Single changes in a nanobody designed against cob(I)yrinic acid a,c-diamide adenosyltransferase

The target was cob(I)yrinic acid a,c-diamide adenosyltransferase from Nitrososphaerota, possibly one domain of it.

Target sequence: MWYLSRKYGLGDSGETSLFGGRRVSKSDLRVECYGEVDELSSIIGLCRAVLCEKHPEINKLLLDVQTALFRIAAELASEDPGKLGLELIGERDVAVLDEHVERIESRLPQLRHFIYPGGSLPASMLHVARAVARRAERRAVSLNSRESINPNILSYLNRLSTLLFSLARYVNVVEGVSEDIWLGRGIE

Starting nanobody, numbered sequentially rather than by an antibody scheme: QVQLVESGGGSVQAGGSLRLSCAASGSISSLLLMGWYRQAPGKQRELVAAIFRDGATEYADFVKGRFTISRDNAKNTVYLQMNSLKPEDTAVYYCKARDDSGRGGAGGQNYWGQGTQVTVSS

All structures and binding outcomes described here were computed by a predictive model, not measured.

The first variant, D100G in the nanobody's CDR3, ranked worse than the starting design. Replacing aspartate with glycine removed a negative charge and gave the backbone more freedom. Neither molecule could be placed reliably on the target, so contacts could not explain the difference.

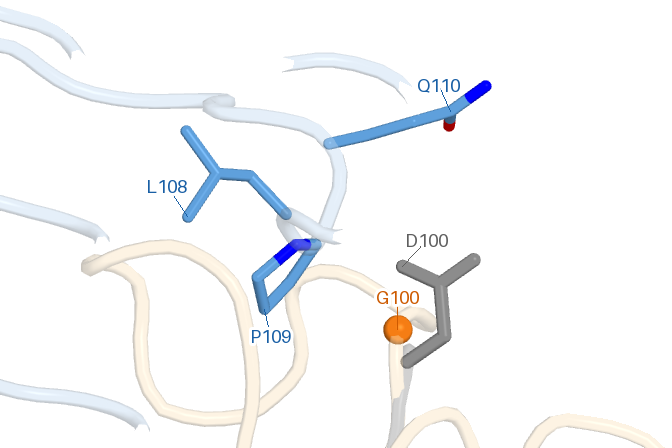
D100G with target Leu108, Pro109 and Gln110; in the close-ups the old side chain is gray, the new one orange and target residues blue. The close-ups each come from a single predicted structure, whose polar contacts are dashed; only those that persist from model to model count as bonds in the text.

A106V, also in CDR3, was predicted to be deleterious. Valine is bulkier than alanine and branches close to the backbone, but with the binding position still uncertain, the setback could not be tied to any part of the target.

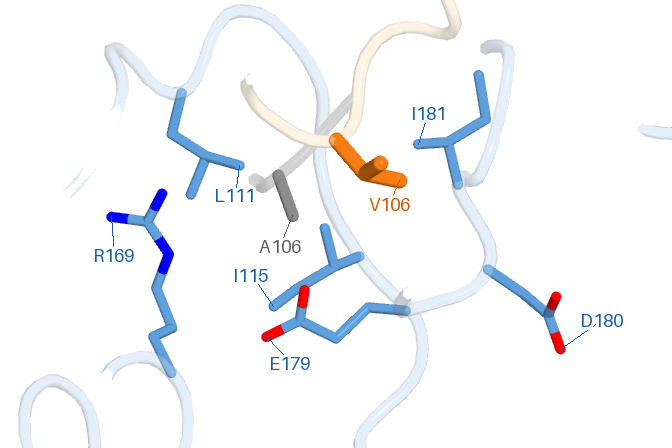
A106V with target residues including Leu111, Ile115, Arg169 and Ile181.

The calculation disfavored D99S. This change traded a CDR3 carboxylate for a small, neutral hydroxyl, and again there was no dependable complex in which to look for a cause.

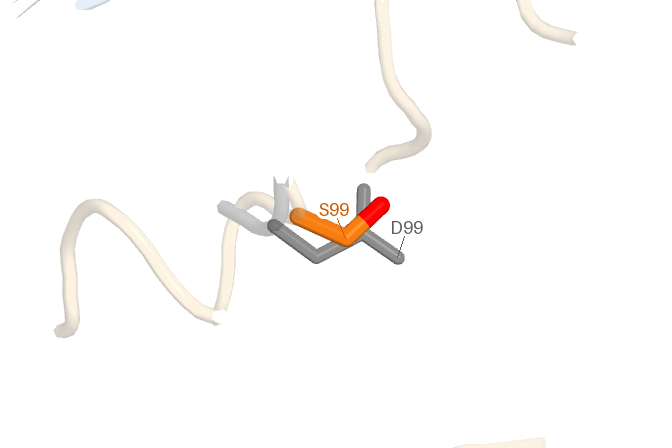
D99S, with no target residue near enough to be drawn.

S101P gave a poorer predicted binder. Proline restricts the backbone and removes an amide hydrogen, which may not have suited this stretch of CDR3, although no reliable model was available to check that. The starting design remained the parent, the design on which the next change was made.

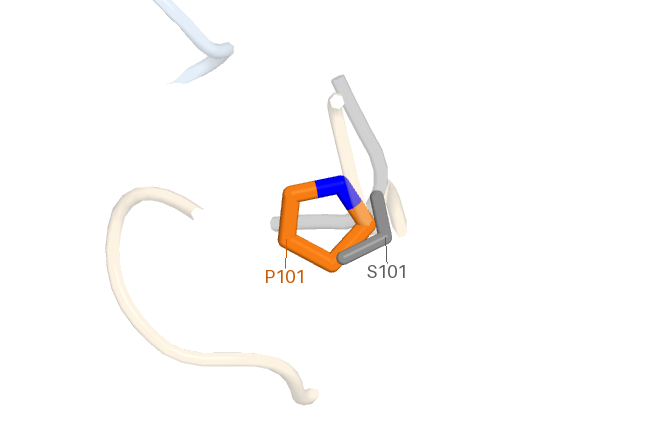
S101P, with no target residue within drawing range.

R98Y, near the beginning of CDR3, ranked far better. With Arg98 the nanobody had no well-defined place on the target. With Tyr98 it had one, and the new ring lay against target Pro109, in a loop, and Val173, in a helix. Both are nonpolar, so a flat aromatic ring probably suited them better than a flexible, charged arginine. This variant became the parent.

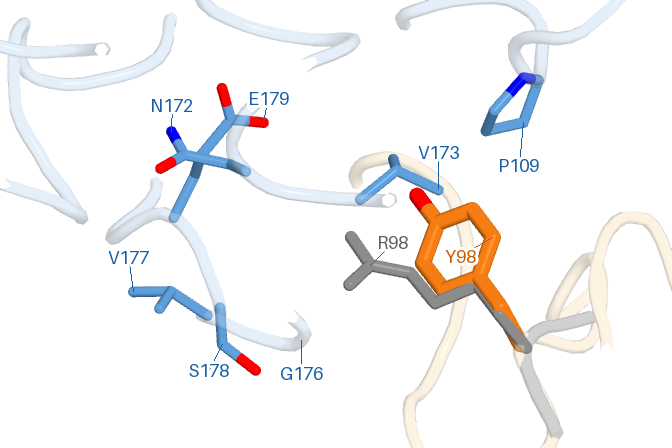
R98Y with target residues including Pro109, Val173, Gly176 and Ser178.

F52Y, in CDR2, was predicted to be strongly deleterious. The parent's Phe52 rested against target Arg107, Tyr170 and Val174, whereas the variant could no longer be placed with confidence. The only addition was a hydroxyl at the tip of the ring, which suggests that the site lacked either room or a hydrogen-bonding partner in that direction.

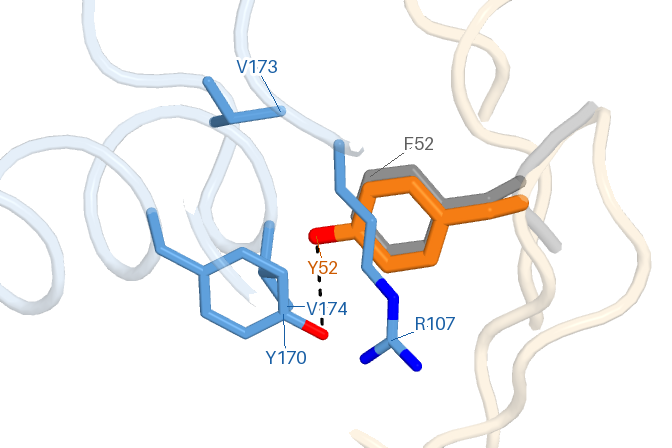
F52Y with target Arg107, Tyr170, Val173 and Val174.

D54E, in the same loop, ranked far worse. The nanobody's Asp54 had formed a salt bridge with target Arg107, and with glutamate the binding position became uncertain. Glutamate keeps the charge but is one methylene longer, so the reach of the acid appeared to matter as well as its charge.

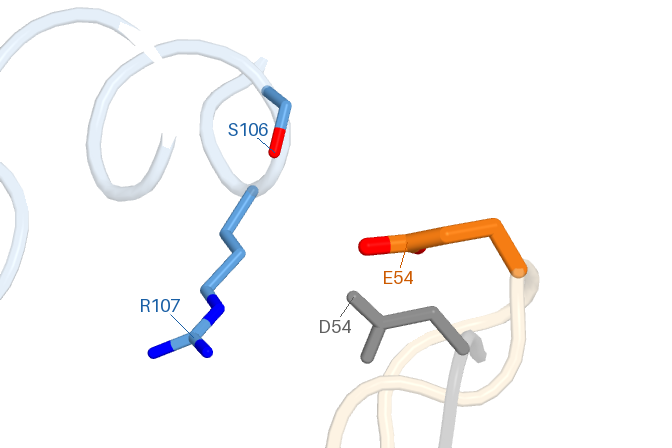
D54E with target Ser106 and Arg107.

A106R was disfavored by the calculation. In the parent, the methyl group of the nanobody's Ala106 sat against target Ile181, while Arg106 only grazed Ile181 and His113. A long, charged side chain seemed to be a poor substitute for that small nonpolar contact.

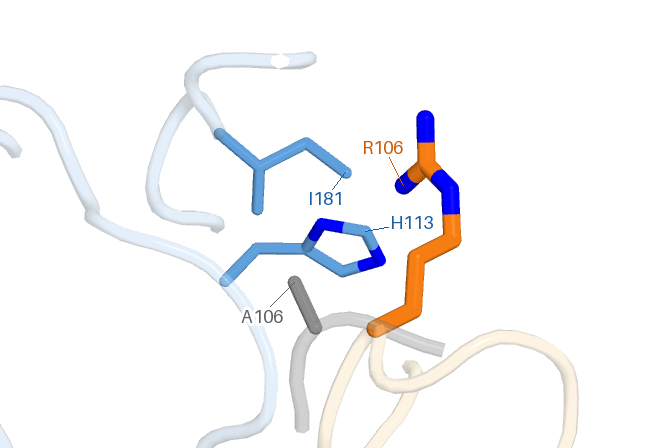
A106R with target His113 and Ile181.

L33M, in CDR1, made a poorer predicted binder. Met33 lay against target Val173 just as Leu33 had, but the nanobody's framework Tyr37 lost its packing against target Glu175. Exchanging branched leucine for the more flexible methionine may have shifted the fit. A change can keep its own contact and still cost one elsewhere.

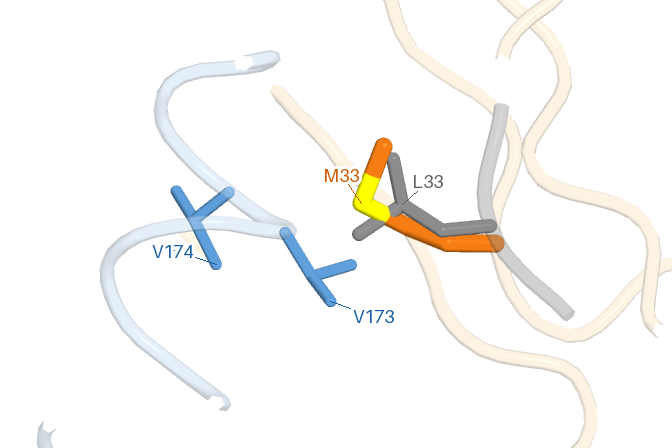
L33M with target Val173 and Val174.

A106Q ranked worse than the parent. Gln106 made only marginal contact with target Ile181, where alanine had fitted closely. Since neutral glutamine fell short as arginine had, and valine had done so earlier, added bulk was a likelier common problem than charge.

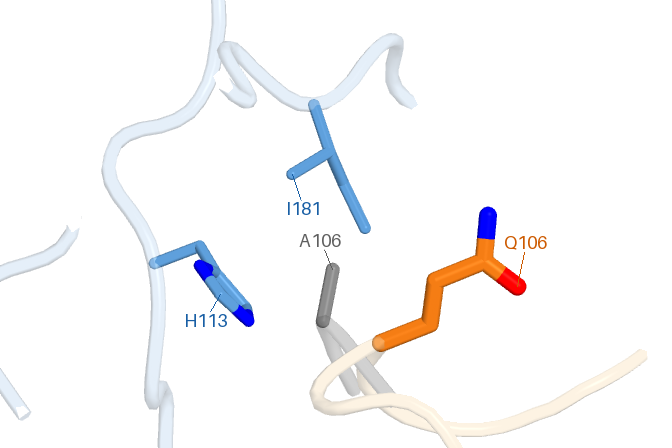
A106Q with target His113 and Ile181.

The calculation strongly disfavored F52V. The phenylalanine ring had spanned target Arg107, Tyr170 and Val174, and without it no reliable binding position was found. Valine is also hydrophobic, but it was probably too short to cover that surface.

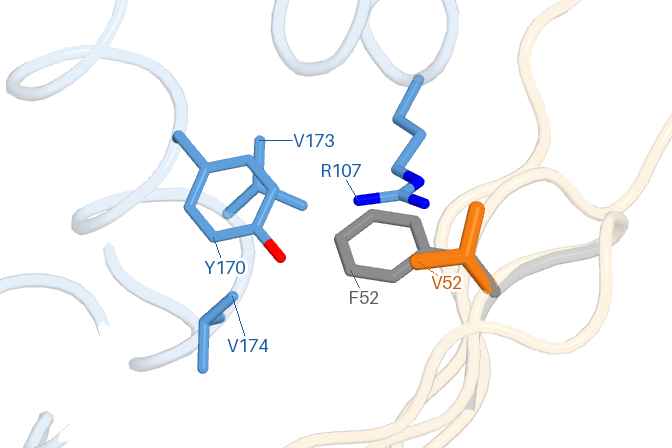
F52V, superimposed on the parent's pose, with target Arg107, Tyr170, Val173 and Val174.

F52W was predicted to be beneficial. Trp52 kept the phenylalanine's contacts with target Arg107, Tyr170 and Val174, reached Val173 as well, and formed a hydrogen bond to Tyr170. Tryptophan offers a broader ring system with an NH donor along its edge. Taken with the tyrosine and valine results, this suggested that the site rewarded aromatic area and accepted a polar group only in the right place. This variant, carrying R98Y+F52W, became the parent.

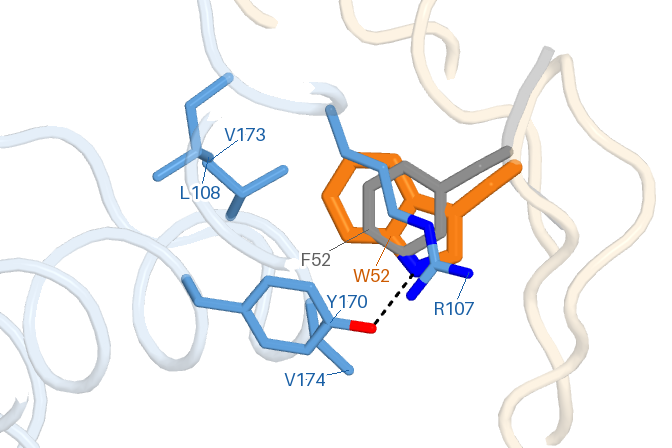
F52W with target Arg107, Leu108, Tyr170, Val173 and Val174.

D100L was predicted to be neutral. The nanobody's Asp100 had only brushed target Pro109, and Leu100 settled against it more fully. The contacts did not explain why this nonpolar pairing brought no gain, and aspartate was retained.

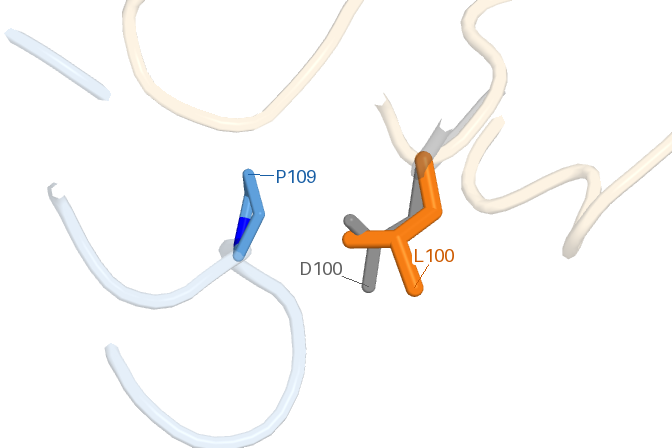
D100L with target Pro109.

D54Y produced a much poorer predicted binder. Tyrosine could not reproduce the salt bridge from the nanobody's Asp54 to target Arg107, and the complex was no longer well defined. With both a longer acid and a neutral aromatic ring strongly disfavored, this position appeared to need a short, negatively charged side chain.

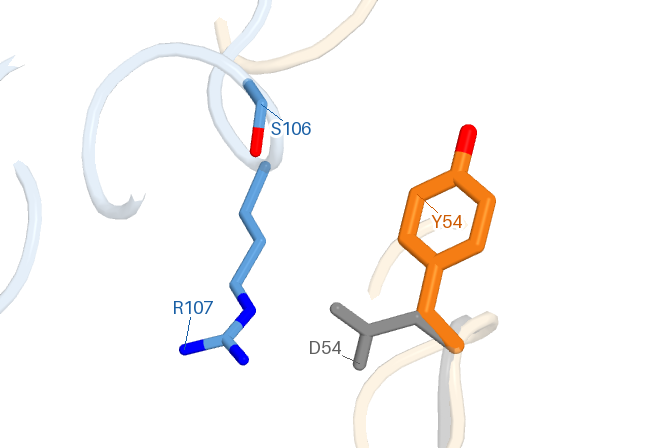
D54Y, overlaid on the parent's pose, with target Ser106 and Arg107.

Y59L, at the end of CDR2, ranked about the same as the parent. Tyr59 had been in slight contact with target Lys54, and Leu59 was similarly slight in its contact with target Pro56. The nanobody's Trp52 also lost its packing against target Val174, without an evident penalty. Position 59 seemed to lie at the rim of the interface, and the change was not kept.

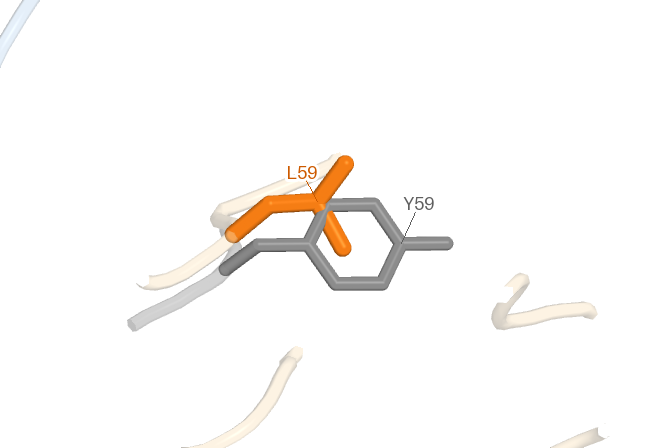
Y59L, with no target residue close enough to be shown.

A106G was neither favored nor disfavored by the calculation. In this parent, the nanobody's Ala106 had only glancing contacts with target Gln110, Leu111, Ile115, Arg169 and Ile181. Gly106 instead made a backbone hydrogen bond to target Arg169. Target Arg112 also gained a salt bridge from the nanobody's Asp100 and a backbone hydrogen bond with its Gly107. Glycine may have let CDR3 rearrange, with the new bonds offset by the cost of ordering a more flexible loop and shedding water from polar groups. Alanine was retained.

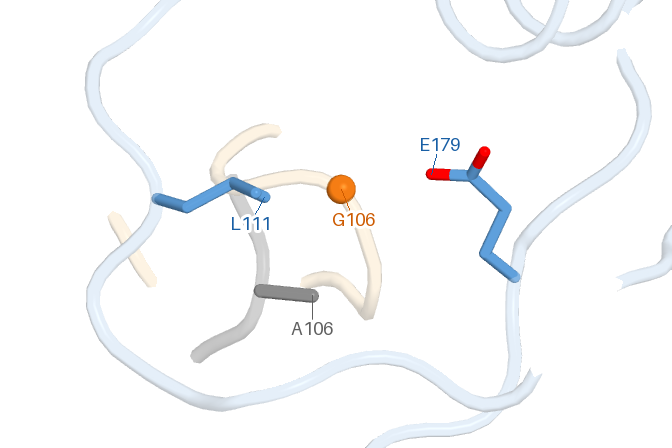
A106G, with the parent superimposed on the variant's pose, alongside target Leu111 and Glu179.

The best design overall was R98Y+F52W. It ranked far better than the starting nanobody and had a confidently modelled interface.

Final sequence: QVQLVESGGGSVQAGGSLRLSCAASGSISSLLLMGWYRQAPGKQRELVAAIWRDGATEYADFVKGRFTISRDNAKNTVYLQMNSLKPEDTAVYYCKAYDDSGRGGAGGQNYWGQGTQVTVSS

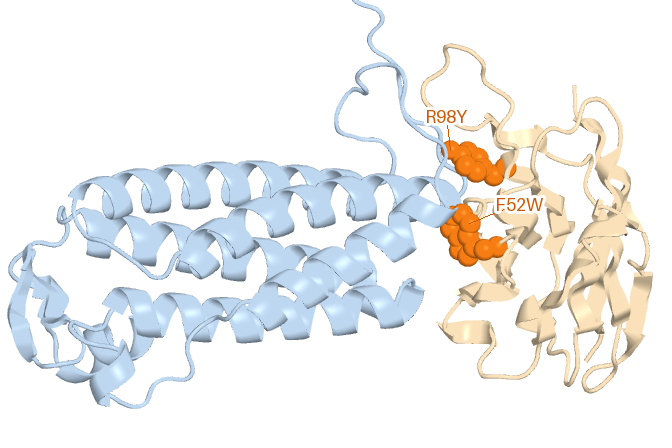
The final complex, with the target in pale blue, the nanobody in pale orange and the side chains changed by R98Y+F52W as orange spheres.

The predictions favored a binder that covered the target's helical Tyr170, Val173 and Val174, together with nearby Arg107 and Pro109. On the nanobody, this called for tyrosine at position 98 against Pro109 and Val173, a broad aromatic ring at 52, best supplied by tryptophan with its hydrogen bond to Tyr170, and aspartate at 54 to pair with Arg107. The nanobody's Leu32 and Leu33 added nonpolar contact with target Pro109 and Val173, respectively.

Other nanobody residues supported this core in the model, though they were never varied. Glu58 formed a hydrogen bond to target Tyr170, Tyr37 and Lys96 to the backbone of target Val174 and Val173, respectively, and Asn110 to target Ser178. Framework Asp61 and Trp112 rested against target Glu53 and Gly176.

The predictions argued most strongly against tyrosine or valine at nanobody position 52 and glutamate or tyrosine at 54. They also disfavored methionine at 33 and the larger side chains tried at 106, where alanine or glycine sufficed. Extra contacts around positions 100 and 106 brought no predicted gain. What the calculation favored was well-fitted aromatic rings on the target's nonpolar patch, with a short acid beside them facing Arg107.